Q: The target is a reverse transcriptase zinc-binding domain-containing protein from Exidia glandulosa HHB12029, possibly just one domain of it, and the binder is an 81-residue minibinder.

Target sequence: MSALVQLRIGHAPLNKHLNRINCTESAACDACSAPSESVRHFVLECPAYAEQRWSMRLRLRRDAQSLSKLLYTEPGLNAIAKFITTTGRFRNTHTVAPRRR

Starting design: SIRAMRRDHRREKRDMKALRRKEFRARVAYNIRRLRAAGAKDAPKKVAKIKARLKHKMRAFFKIMDKHFKAKLKAAKKAQQ

Backbone model:
């Protein structure tokens, strides 16, 4: 199951989700220490990925502020896929046991 | 209209500047925390370098945004011919 599909259904292996299913001891963001690494935090807020986010904003302008437009439109999916790739956040997810994916 | 396009560009640019300033403060705070955790001895000098790099990237972003707008404007003027 791709990271994009996982983001849509709230099952991406971000620490908020992983903590909820007892795969990590903490929901905190490892990159910036925010208390919860949610989808909103990763895509819209985390200062560790600010430049990658601003590249996405340059392409999509206001639409880059809307998770629904990023996850449910073709230009949004193309942009968030590049964001995911350039952050490298999910590079090692193949080493995490997939949960009924 | 060309006039509406210029107004929308100015508004969008203003809104994005406010957002980028907010994220600049967060990014600086984040780097200060990392330097403290690492025990960095040259923290003020390293923070100054980070701020300078981020300001440069902010300027570059808005130059590209203006470049894209100029291209959009040129295409709109050509379409009116």
């Amino acid at each position: 199951m791709s990271a994009l599909v996982q983001l849509r259904i709230g099952h991406a292996p971000l620490n908020k989700h992983l903590n909820r299913i007892n795969c990590t001891e903490s929901a905190a963001c490892d990159a910036c220490s925010a208390p919860s690494e949610s989808v909103r935090h990763f895509v819209l807020e985390c200062p560790a990925y600010a430049e990658q986010r601003w590249s996405m904003r340059l392409r999509l302008r206001r639409d880059a502020q809307s998770l629904s437009k990023l996850l449910y439109t073709e230009p949004g999916l193309n942009a968030i896929a590049k964001f995911i790739t350039t952050t490298g956040r999910f590079r090692n997810t193949h080493t995490v046991a997939p949960r009924r994916r | 209209s060309i006039r509406a396009m210029r107004r929308d560009h100015r508004r969008e640019k203003r809104d994005m500047k406010a957002l980028r300033r907010k994220e600049f403060r967060a990014r600086v705070a984040y780097n200060i925390r990392r330097l403290r955790a690492a025990g960095a001895k040259d923290a003020p000098k390293k923070v100054a370098k980070i701020k300078a790099r981020l300001k440069h990237k902010m300027r570059a972003f808005f130059k590209i945004m203006d470049k894209h707008f100029k291209a959009k404007l040129k295409a709109a003027k050509k379409a009116q011919q």

How does this design sit on the target?

A: Two binder helices meet a mostly helical stretch of the target. On the first, M16, L19, R20 and E23 gather around target W54, while E12 and D15 pair with the target's loop residues R61 and R62. On the second, F61, I64 and H68 rest against target L58. Each effect described here comes from assessing a modelled interface, so structures and outcomes alike are computed rather than measured.

Q: What happens with L19F and R33H together? In the first helix, L19 lies against target W54 and R57, and R33 only grazes target S33.

A: This mutant is predicted to diminish binding sharply. It has no reliable placement on the target, so its contacts cannot be read. A phenylalanine ring may crowd the space beside target W54, but the two mutations cannot be judged separately.

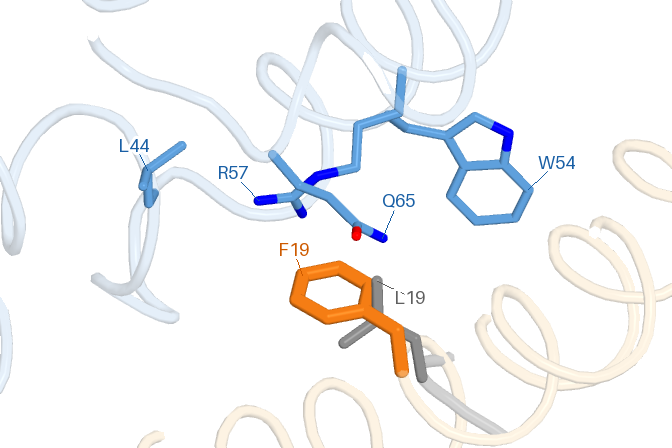
Binder L19F, with the old side chain in gray, the new one in orange, and target L44, W54, R57 and Q65 in blue. Here and below, any dashes link polar atoms that lie close in one sampled model; the text goes by what most predictions agree on, which may be fewer bonds.

Q: How about H68D, where the second helix touches target L58?

A: Predicted binding is essentially unchanged, so the starting design stays. D68 forms a salt bridge with target R61 in place of the leucine contact, perhaps an even trade.

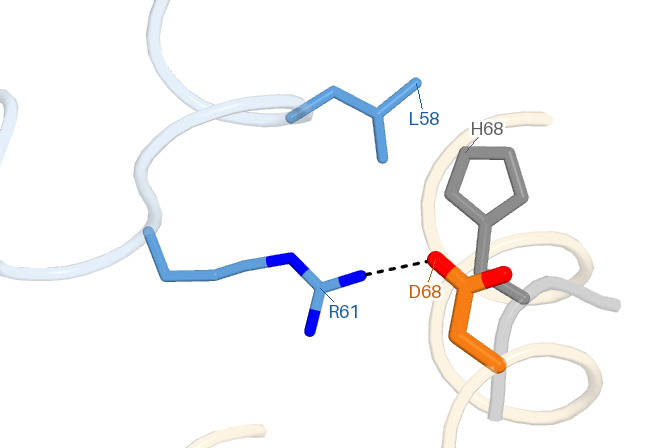
Binder H68D beside target L58 and R61.

Q: R27, in the first helix, hydrogen-bonds to the backbone of target P47. What does R27I do?

A: It is predicted to diminish binding, and the modelled arrangement is too uncertain to show new contacts. Isoleucine cannot make that side-chain hydrogen bond, and its short, branched shape may offer little in return.

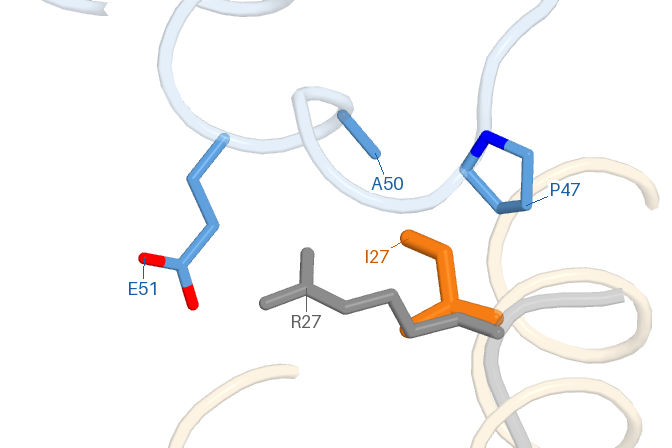
Binder R27I near target P47, A50 and E51.

Q: Suppose D15E is combined with H68D. Binder D15 has a salt bridge to target R62, and H68 touches target L58.

A: The pair is predicted to boost binding, and both mutations enter the best design so far. E15 keeps the bridge to target R62, D68 pairs with target R61, and binder M65 now leans on that arginine too. Since H68D alone made little difference, the longer reach of glutamate probably helps, either by itself or together with D68.

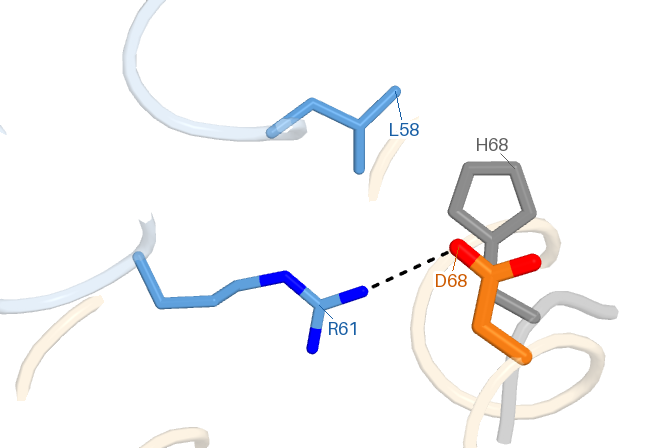
Binder H68D in the double mutant, with target L58 and R61.

Q: From there, what about R27I with I64K? R27 now contacts target A50 as well as the P47 backbone, and I64, in the second helix, sits against target L58.

A: Together they are predicted to diminish binding, and neither is kept. I27 retains only target A50, and K64 finds no stable partner. Binder R53 and M58 gain contacts, but M16 and L19 come away from target W54. Both the missing hydrogen bond and a charge placed beside a leucine could contribute.

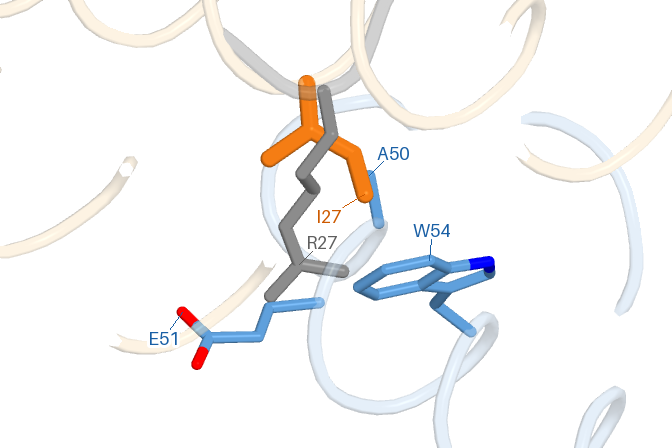
Binder R27I with target A50, E51 and W54, the old binder overlaid on the new pose.

Q: Binder R20 lies along target W54 from the first helix. How does R20K fare?

A: Lysine is predicted to diminish binding, so arginine stays. K20 still touches target W54, but binder M16 and L19 lose it, while L19 and E23 pick up other partners. Arginine's broad, flat end may hold the group around the tryptophan together in a way that positive charge alone does not.

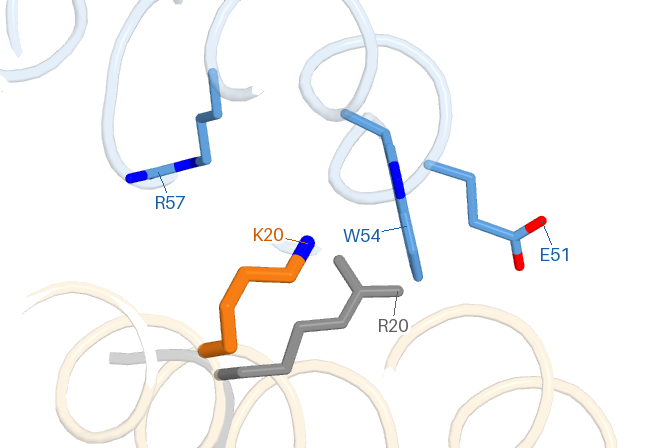
Binder R20K among target E51, W54 and R57.

Q: And R27F, replacing the arginine that meets target A50 and the P47 backbone?

A: This mutation is predicted to boost binding and joins the best design so far. F27 gives up the hydrogen bond and lies over target A50 and E51. Binder L54 now reaches those same residues, and binder R53 pairs with target E51, although some contacts go, including the bridge from E15 to target R62. A flat ring probably covers the small alanine and its neighbor better than isoleucine can, helping the second helix settle alongside.

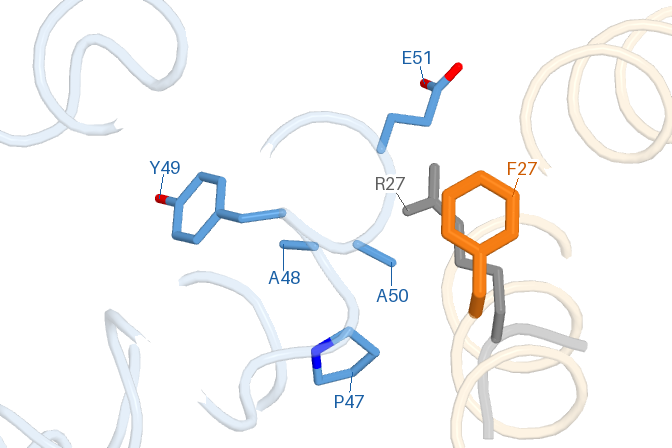
Binder R27F with target P47, A48, Y49, A50 and E51.

Q: With that ring on target A50 and E51, what does F27N do?

A: It is predicted to diminish binding greatly, so F27 remains. N27 touches target A50 and restores the hydrogen bond to the P47 backbone, but binder L54 loses target A50 and W54, and binder K57 loses its bond to target S55. The backbone bond seems a poor substitute for a broad nonpolar surface.

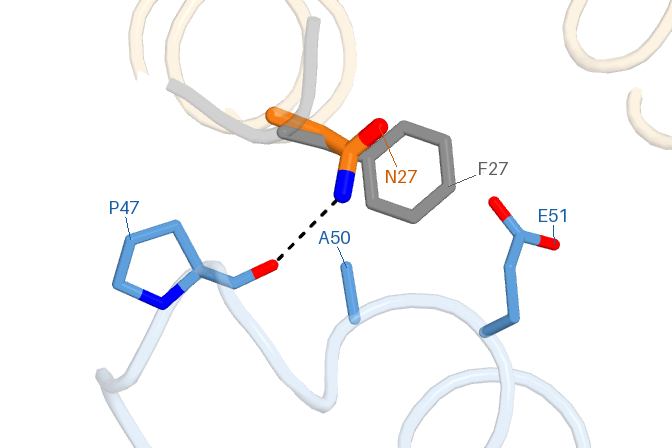
Binder F27N beside target P47, A50 and E51.

Q: E12, in the first helix, now rests on target R62 and forms a salt bridge with it. What about E12D?

A: Binding is expected to stay about level, and E12 is retained. D12 still pairs with target R62, though binder F61 loses touch with target R61. The negative charge seems to matter more here than side-chain length.

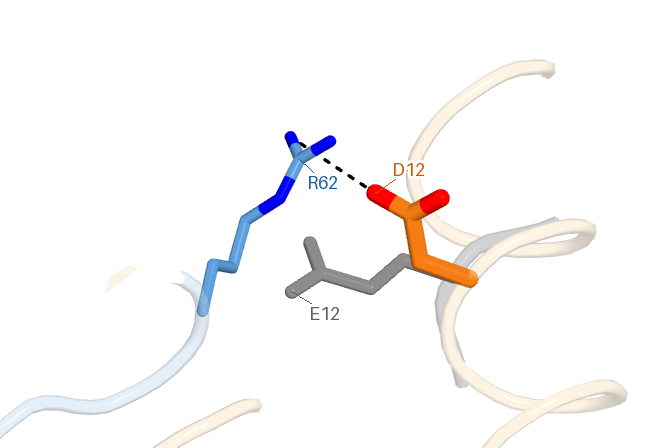
Binder E12D next to target R62.

Q: Consider L19S with K57R. Binder L19 touches target R57, while binder K57, in the second helix, contacts target E51 and hydrogen-bonds to target S55.

A: The combination is predicted to diminish binding steeply and is set aside. S19 hydrogen-bonds to target Q65, and the new arginine lies on target W54. Binder M16 and L54 lose packing contacts, and binder R20 ends up near the like-charged target R57. Looser packing and repulsion could explain the drop, though neither mutation can be singled out.

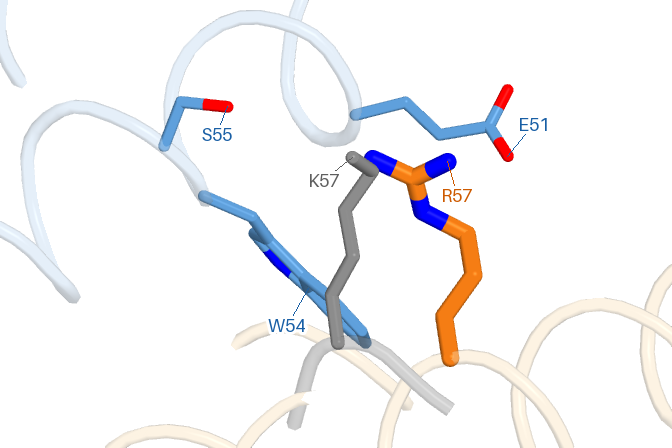
Binder K57R with target E51, W54 and S55.

Q: M58 meets target W54 from the second helix. What comes of M58F?

A: The prediction shows no real change in binding, so M58 stays. F58 touches the same tryptophan, suggesting that either hydrophobic side chain serves.

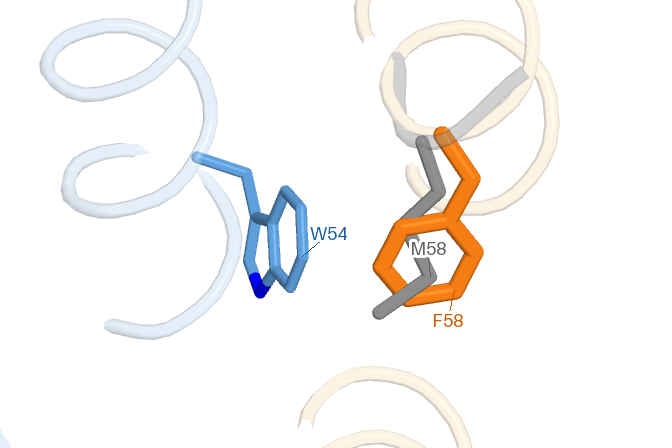
Binder M58F beside target W54.

Q: What of F27R with R33M? F27 covers target A50 and E51, and R33 just brushes target C32.

A: This mutant is predicted to diminish binding by a wide margin and is not carried forward. R27 contacts target P47 and A50 and pairs with target E51, while M33 rests on target C32. Binder R53 and L54 both lose target E51. Undoing R27F probably accounts for some of the loss, perhaps because R27 competes with binder R53 for the glutamate, and R33M may add to it.

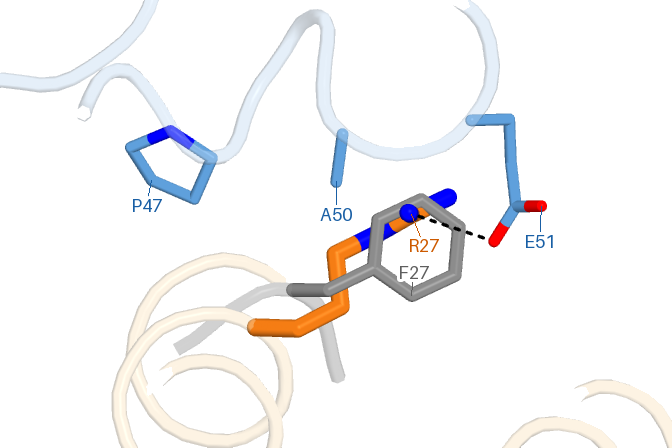
Binder F27R near target P47, A50 and E51.

Q: And R33L alone, at that glancing contact with target C32?

A: It leaves predicted binding much as it was, and R33 stays. L33 has no lasting contact with the target, which fits a position at the edge of the interface.

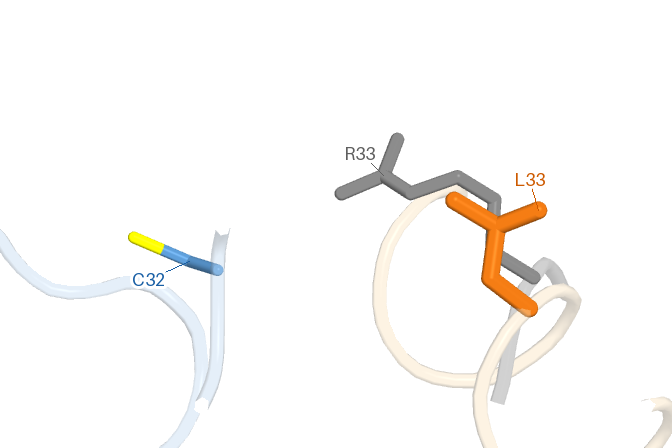
Binder R33L with target C32.

Q: How does F27W compare with phenylalanine on target A50 and E51?

A: The two are predicted to bind about equally, so F27 is kept. W27 lies on target A50, and binder K57 gains a salt bridge with target E51. Either aromatic ring appears to suit this patch, with no evident benefit from extra size.

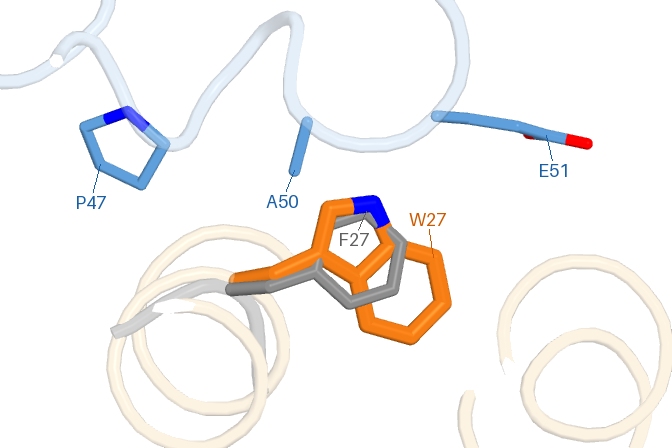
Binder F27W alongside target P47, A50 and E51.

Q: In the second helix, binder R53 lies against target E51 and pairs with its charge, and I64 touches target L58 and R61. What do R53M and I64T do together?

A: They are predicted to diminish binding severely, leaving the best design so far unchanged. M53 has no consistent partner, and T64 keeps only target L58. Binder L54 and K57 also lose contacts. Removing a salt bridge and shrinking a hydrophobic side chain may both loosen this helix, but their shares are unknown.

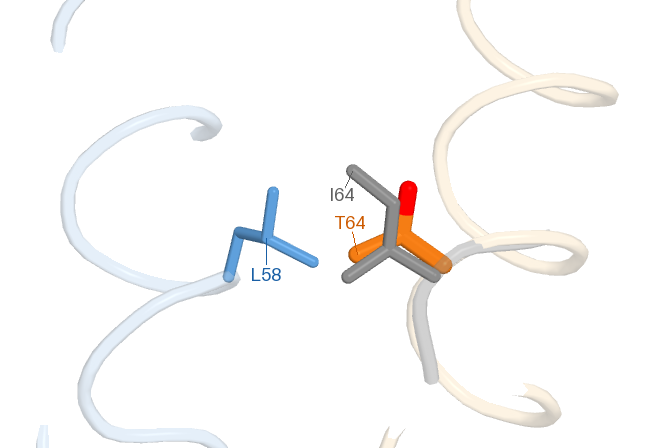
Binder I64T with target L58, the old binder overlaid on the new pose.

Q: F61, in the same helix, touches target W54, R57, L58 and R61. What about F61I?

A: Isoleucine is predicted to boost binding, making this the best design so far. I61 touches the same residues, so its own contacts do not explain the gain. Elsewhere, binder D8 pairs with target R62, E12 pairs with target R61, and L19 returns to target W54, while binder K72 no longer sits near the like-charged target R62. The smaller side chain may let both helices seat more comfortably.

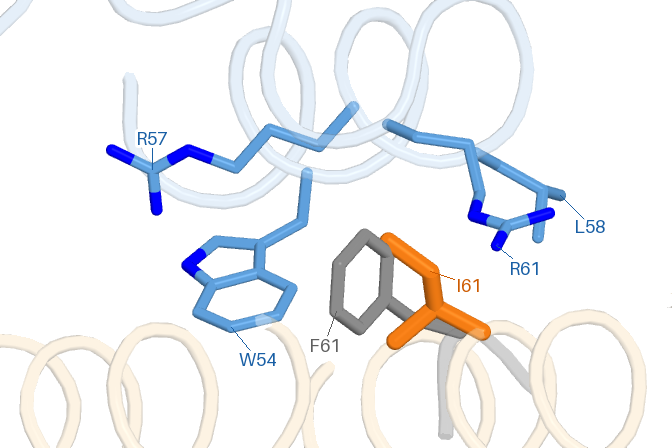
Binder F61I among target W54, R57, L58 and R61.

Q: Which design comes out best overall?

A: The one carrying D15E, R27F, F61I and H68D. Together these mutations are predicted to boost binding greatly over the start, and the interface is modelled with confidence.

Final design: SIRAMRRDHRREKREMKALRRKEFRAFVAYNIRRLRAAGAKDAPKKVAKIKARLKHKMRAIFKIMDKDFKAKLKAAKKAQQ

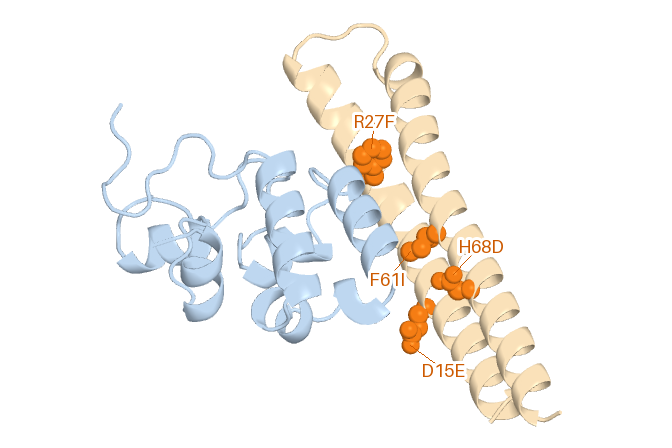
The whole final complex, with the target in pale blue, the binder in pale orange, and side chains that differ from the start as orange spheres.

Q: What does this target want from a binder?

A: The predictions favor a largely hydrophobic cradle for target W54, built from binder M16, L19, L54, M58 and I61 and edged by R20 and a hydrogen bond from E23. Beside it, they favor an aromatic ring at binder position 27 over target A50, with Y30 against target C32, P47 and A48. Matching charges surround this core: binder D8, E12, E15 and D68 face target R61 and R62, E23 meets target R57, and binder R53 meets target E51. Binder K57 adds a hydrogen bond to target S55.

The predictions tolerate aspartate at binder position 12, leucine at 33 and phenylalanine at 58. They argue against isoleucine, asparagine or arginine at 27 and lysine at 20, and prefer isoleucine to phenylalanine at 61. Replacing binder L19, R53, K57 or I64 also calls for caution, although that evidence comes only from double mutants.